# Side-chain swaps in a nanobody against a DUF1542 domain

The target is a DUF1542 domain-containing protein from Carnobacteriaceae bacterium zg-84, possibly just one domain of it: MKSNAKQDIDTAAEKAKEAIDNSDLPEDVKTKAKDAVEKAKEAAKQAIDNATTDADVNTEKKLVNKR

The starting binder is a nanobody: QVQLQESGGGLVQAGGSLTLSCAVSGLISSIFVLGWFRQAPGKEREFVAAIIVITGSTYYTDSVKGRFTISRDNAKNTVFLQMNSLKPEDTAVYYCAAVAAIISPFYPGPVESQYWGQGTQVTVSS

Modelled complex:
């Protein structure tokens, strides 16, 4: 099962981009604001991946090396 | 969910300066863009300036570039518009605006995406 946290982040980012698109902002400002939303989305997903990766890697590598 | 309140408008002579303030309250962490719009009598409301919250990048309509500066004071949750070298053409009601999203499966209904203050009048006399 993949993390529901990443799905929630994707949904929030899409809603934020929709809010920006529906605003009265000029198109060049909308583009830059959506780029900022995408960067925030990827940073949040990376934080989740780093936590998961650290837990999995340390357990298996230690068992192999002791042998 | 977001409340915006402008202040600092008034009457000023051409060539003068004013600083507008906008107090931001409510779900401030949901805000992606803060900005200023203005509406002169008989005209459509037009974009003036914006700041993108995450990056701090600023944007201006062409007619105000080099004269107006948008900024934030994060400690007081306040957005400013410094207006220099004012012209009679800058006469308008100035509105603070926010673009936000609040997404939760635990709350009913759609979240409003754009918020407005009530406006502050700026009048520039010749």
């Amino acid at each position: 099962m993949k993390s529901n946290a990443k799905q929630d982040i994707d949904t929030a980012a899409e809603k934020a981009k929709e809010a920006i698109d529906n605003s009265d902002l000029p198109e060049d400002v909308k583009t830059k604001a959506k780029d900022a939303v995408e960067k925030a989305k990827e940073a949040a997903k990376q934080a989740i991946d780093n936590a998961t990766t650290d837990a999995d890697v340390n357990t298996e590598k230690k068992l192999v090396n002791k042998r | 969910q977001v409340q915006l309140q402008e202040s600092g408008g008034g009457l000023v002579q051409a060539g003068g300066s004013l600083t507008l303030s906008c107090a931001v309250s409510g779900l401030i962490s949901s805000i992606f863009v803060l900005g200023w719009f203005r509406q002169a009598p008989g005209k459509e409301r037009e974009f003036v300036a914006a700041i993108i919250v995450i990056t701090g990048s600023t944007y201006y309509t062409d007619s105000v570039k080099g004269r107006f500066t948008i900024s934030r004071d994060n400690a007081k949750n306040t957005v400013f518009l410094q207006m220099n070298s004012l012209k009679p053409e800058d006469t308008a009601v100035y509105y603070c605006a926010a673009v936000a999203a609040i997404i939760s499966p635990f709350y009913p209904g759609p979240v409003e995406s754009q918020y407005w203050g009530q406006g502050t009048q700026v009048t520039v006399s010749s």

The site on the target spans two helical stretches, A12 to I20 and V29 to A40, and the loop residues S23 to P26 between them. The helices offer many alanines, along with a few larger hydrophobic residues and lysines, while the loop carries acidic D24 and hydrophobic L25. The nanobody meets this surface with its CDR loops and part of its framework. Numbering is sequential along each chain, with no antibody scheme applied.

All structures and binding effects here are model predictions, so experiments might tell a different story. Each design makes one swap in the template, the best binder so far, and replaces it only by doing better.

## 1. V99S

How does V99S alter predicted recognition of the target?

Prediction: Recognition worsens sharply.

In CDR3, V99 nestles against target A19, I20, S23 and L25. With serine there, no reliable binding pose emerges. A small polar side chain probably cannot cover this largely hydrophobic patch.

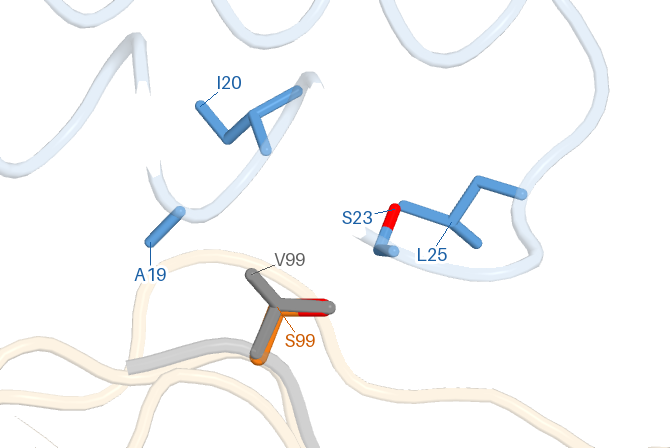
V99S laid onto the template's pose near target A19, I20, S23 and L25, with the old side chain gray, the new one orange and target residues blue. Throughout, dashed lines are the polar contacts of just the one model drawn; the discussion ignores those that don't recur across predictions.

## 2. I52V

Is I52V expected to enhance binding?

Prediction: No, it greatly reduces binding.

I52 in CDR2 rests on target K32 and A33. Valine is just one carbon smaller, yet the binder's placement becomes uncertain. The position may need isoleucine's extra reach to meet the helix.

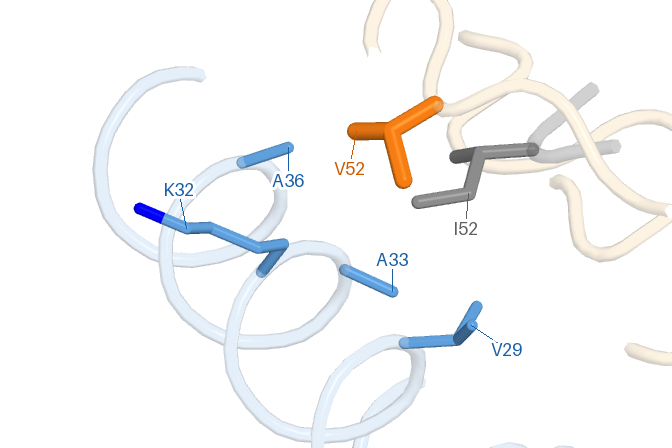
I52V with target V29, K32, A33 and A36.

## 3. A100Y

Is the A100Y variant likely to keep, gain or lose binding?

Prediction: Likely to lose binding.

A100 in CDR3 only grazes target A19, and tyrosine finds no consistent partner. The binder shifts, and its Q114 stops packing against target D24. The ring seems to disturb the fit while offering nothing in return.

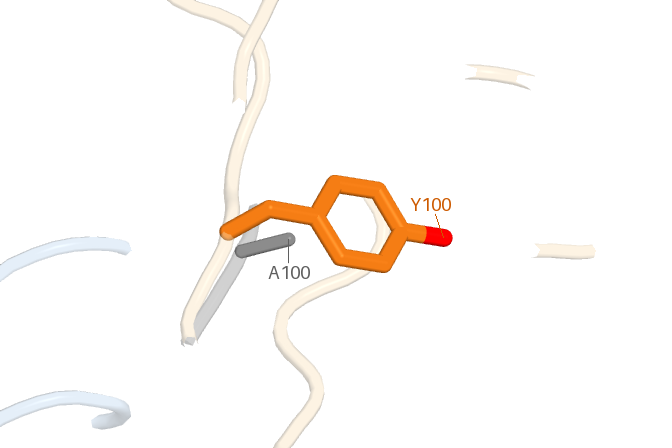
A100Y with the old binder laid onto the new pose, and no target residue close enough to draw.

## 4. V33L

What does V33L do to predicted affinity?

Prediction: Reduces it.

Valine and leucine at this CDR1 position both touch target L25, so the contacts leave the decline unexplained.

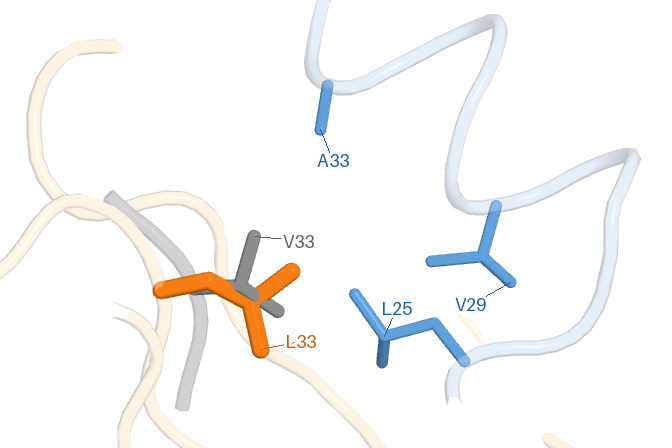
V33L with target L25, V29 and A33.

## 5. I52M

How does I52M change modelled recognition?

Prediction: Recognition is about the same, and the template stays.

Methionine keeps isoleucine's contact with target A33 but lets go of K32, while binder I54 loses target A36. Its long, flexible chain may supply the reach that valine lacks.

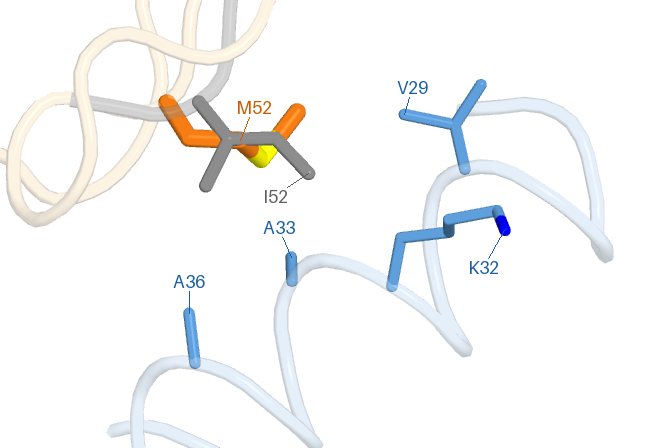
I52M with target V29, K32, A33 and A36.

## 6. Q114M

Does Q114M enhance predicted binding?

Prediction: Yes, it enhances binding and becomes the template.

Q114 in CDR3 lies against target S23 and D24 and hydrogen-bonds to D24, including its backbone. Methionine keeps the packing without those bonds. Elsewhere, binder F32 picks up target A19, T55 reaches A36, and W116 meets D24. Better overall packing appears to outweigh the lost hydrogen bonds.

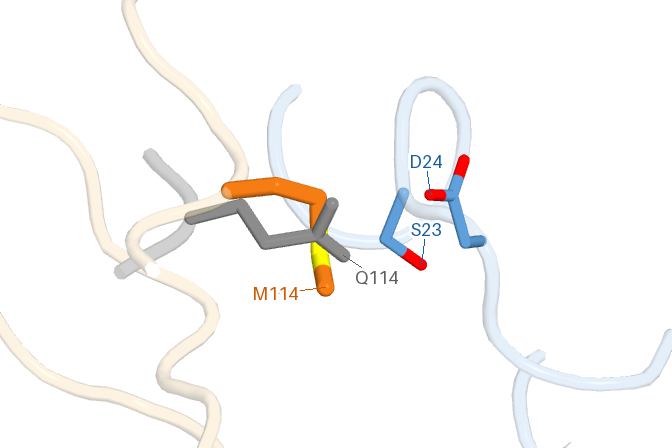
Q114M with target S23 and D24.

## 7. S113Y

Should we expect S113Y to keep, gain or lose binding?

Prediction: Likely to lose a great deal of binding.

S113 in CDR3 sits against target A19. With tyrosine, the binder has no convincing placement, perhaps because a large ring cannot fit so close to the helix.

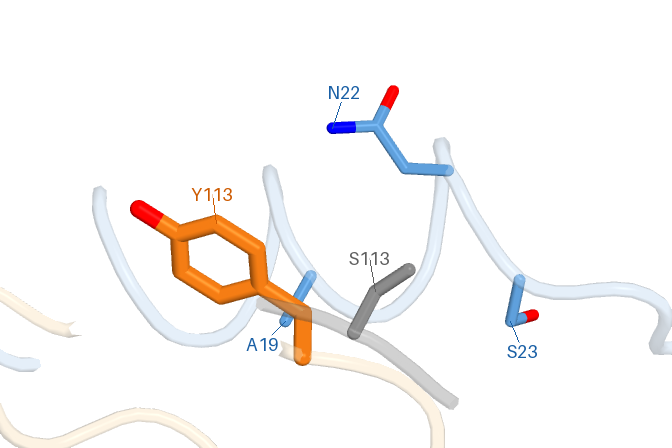
S113Y laid onto the template's pose near target A19, N22 and S23.

## 8. V33L with M114 in place

What does V33L do to the current template's computed affinity?

Prediction: Reduces it sharply.

Leucine again keeps valine's contact with target L25. Binder A101 gains target K15, while T55 loses A36. These small changes hardly explain the drop, though a decline in both backgrounds suggests that valine's compact shape matters.

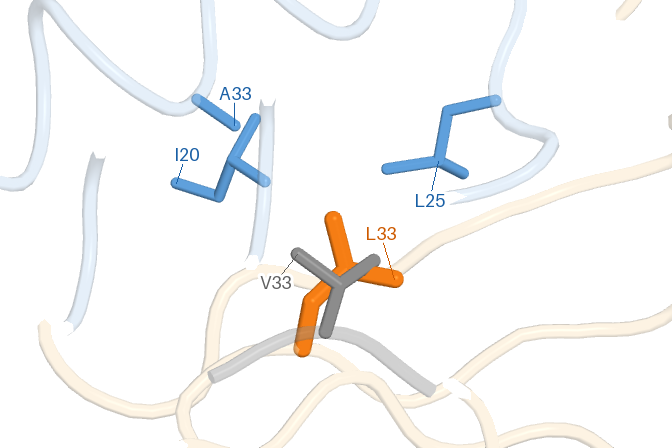
V33L with target I20, L25 and A33.

## 9. A101T

How does A101T affect predicted recognition?

Prediction: Recognition is essentially unchanged, so the template stays.

Alanine and threonine alike only brush target K15 and A19. Binder F32 gains target I20, while T55 loses A36. This CDR3 position seems peripheral enough to accept a slightly larger residue.

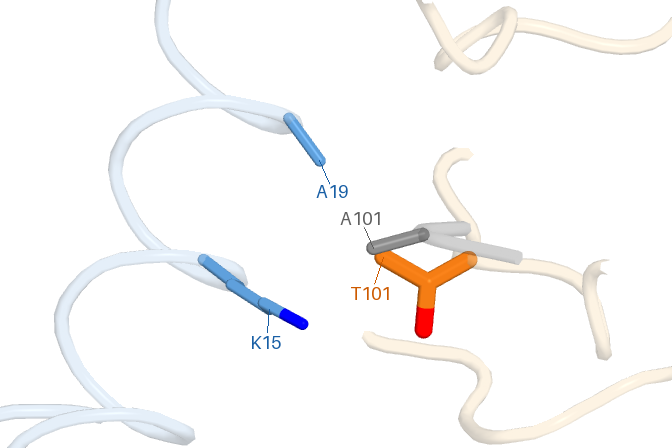
A101T with target K15 and A19.

## 10. I52Y

Is I52Y predicted to strengthen binding?

Prediction: No, it weakens binding severely.

I52 leans on target A33 in this template, and tyrosine leaves no dependable pose. Taken with valine and methionine, this suggests a narrow size window that suits a medium-sized, nonaromatic hydrophobic chain.

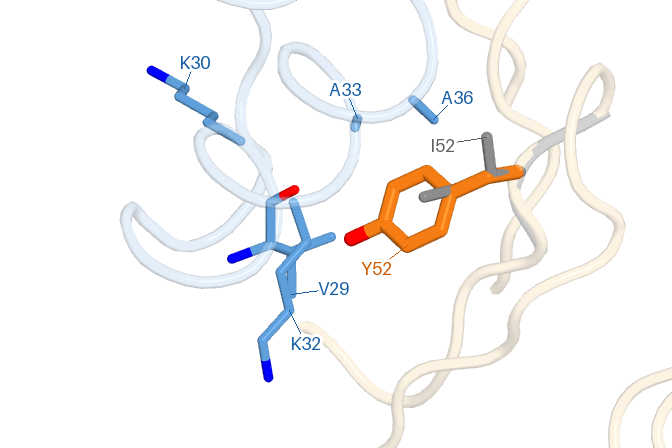
I52Y laid onto the template's pose near target V29, K30, K32, A33 and A36.

## 11. S113N

Is S113N expected to keep, gain or lose binding?

Prediction: Likely to lose much of its binding.

Serine touches target A19, while asparagine reaches A16 as well, but with the binder in a different pose. Like tyrosine, it may be too large for the original arrangement. An added contact is no guarantee of a better design.

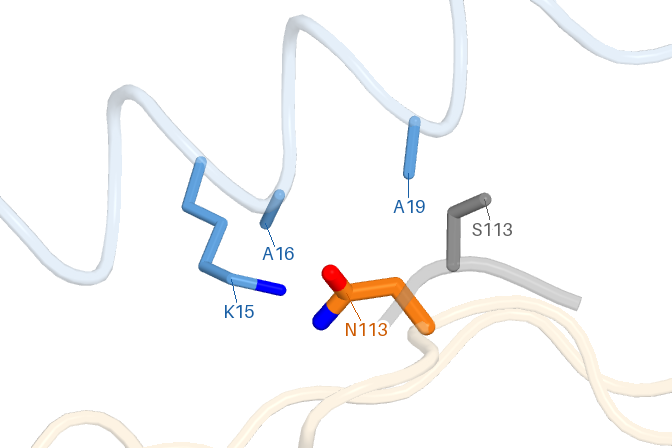
S113N with the old binder laid onto the new pose, near target K15, A16 and A19.

## 12. F32Y

What does F32Y do to modelled affinity?

Prediction: Raises it, and Y32 joins M114 in the template.

F32 in CDR1 covers target A16 and A19. Tyrosine keeps only A16, and the binder shifts. Its framework R45 forms a salt bridge with target D24, and its E112 meets target K15. Meanwhile, binder T55 loses target A36, and V99 loses S23 and L25. The benefit may come from this repositioning, as the added hydroxyl has no evident partner.

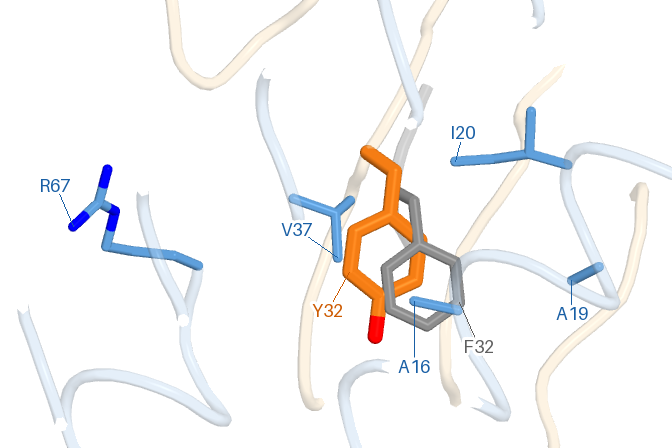
F32Y with target A16, A19, I20, V37 and R67.

## 13. E112Y

How does E112Y alter computed recognition?

Prediction: Recognition improves, and the template takes on Y112.

E112 in CDR3 packs against target K15. Tyrosine holds that contact and spreads onto A12 and A16. Although glutamate's charge looks a natural match for lysine, a flat ring probably does more by covering the alanines and the lysine's hydrocarbon stem.

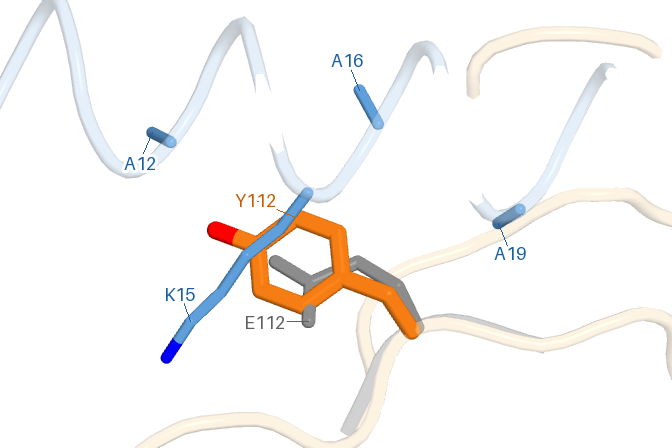
E112Y with target A12, K15, A16 and A19.

## 14. Y112G

Does Y112G enhance expected binding?

Prediction: No, it reduces binding drastically.

Glycine scarcely reaches target A12, K15 and A16, where the ring lay. In CDR2, I52 also loses target K32, and I54 loses V37. The lost coverage likely matters, and glycine may loosen the loop too.

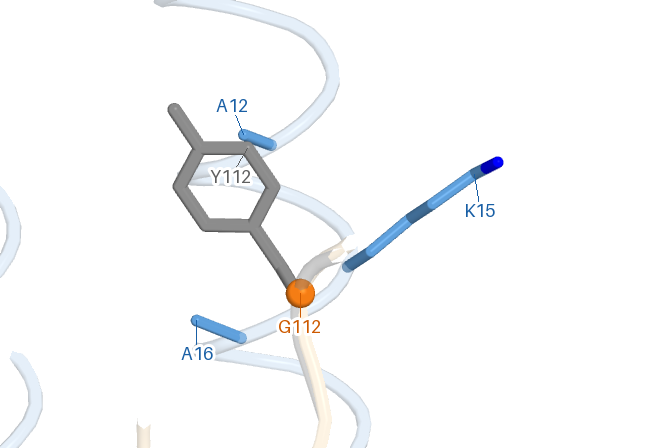
Y112G with the old binder laid onto the new pose, near target A12, K15 and A16.

## 15. Y112L

Is Y112L likely to keep, gain or lose binding?

Prediction: Likely to lose binding by a wide margin.

Leucine leaves tyrosine's patch on target A12, K15 and A16 for E18, A19 and N22 as the binder shifts. Binder Y32 trades target A16 for K15 and A19, V33 moves from L25 to A19, and F37 loses L25. Hydrophobicity alone seems insufficient, pointing to a role for the ring's size and shape.

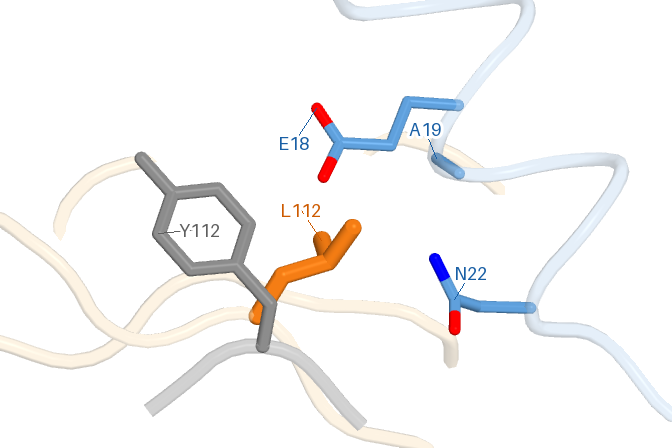
Y112L with the old binder laid onto the new pose, near target E18, A19 and N22.

## 16. Y32S

What does Y32S do to predicted affinity?

Prediction: Reduces it greatly.

In this template, Y32 spans target A16 and V37, whereas serine touches I20 in a shifted pose. Binder V99 regains target S23, but R45 loses its salt bridge to D24, I52 loses K32, and I54 loses A36. A hydroxyl apparently cannot stand in for the ring that phenylalanine and tyrosine share.

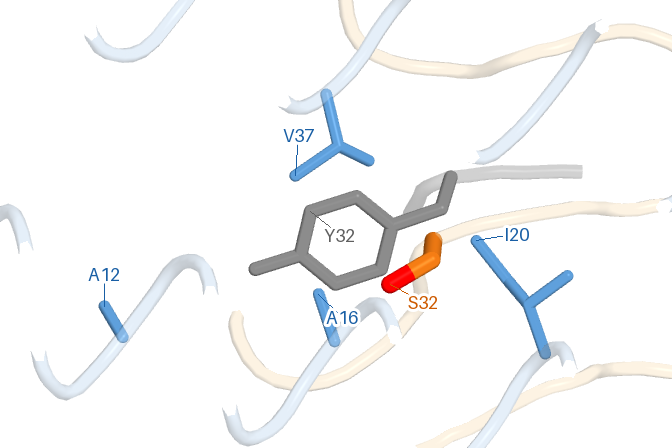
Y32S with target A12, A16, I20 and V37.

## What this target wants

The best binder is design 13, which carries Q114M, F32Y and E112Y. It has a confidently modelled interface and is predicted to bind far better than the starting nanobody.

Its sequence is: QVQLQESGGGLVQAGGSLTLSCAVSGLISSIYVLGWFRQAPGKEREFVAAIIVITGSTYYTDSVKGRFTISRDNAKNTVFLQMNSLKPEDTAVYYCAAVAAIISPFYPGPVYSMYWGQGTQVTVSS

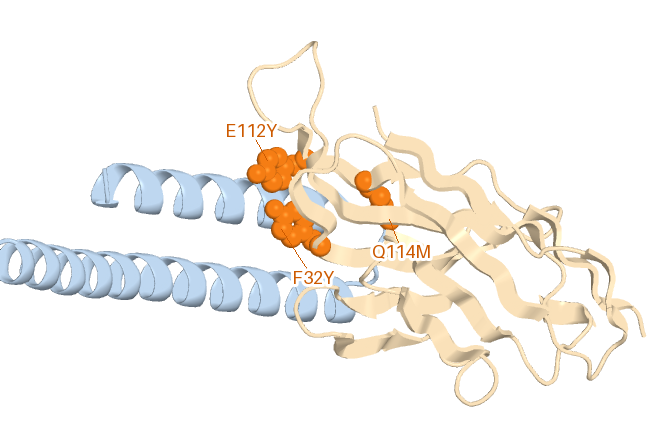
The final complex, with the target pale blue, the binder pale orange and side chains that differ from the start as orange spheres.

The predictions favor aromatic rings over the target's alanine-rich helices, with binder Y112 on A12, K15 and A16, and Y32 on A16 and V37. They also favor hydrophobic side chains of the appropriate size: V99 against target A19 and I20, V33 against L25, and isoleucine at binder position 52 against K32 and A33, with methionine a comparable option.

At the target loop, methionine is preferred to glutamine at binder position 114, packing against S23 and D24. Binder R45 pairs with D24, while F37, F47 and W116 add packing along the loop, and I54, T55 and Y59 line the second helix. These supporting residues are never swapped, so their preferences remain untested.

On the binder, the predictions argue against removing the rings at 32 or 112, putting serine at 99 or tyrosine at 100, enlarging V33 or S113, and using valine or tyrosine at 52. Overall, they favor broad, close coverage of the helices, with small residues kept where space appears tight.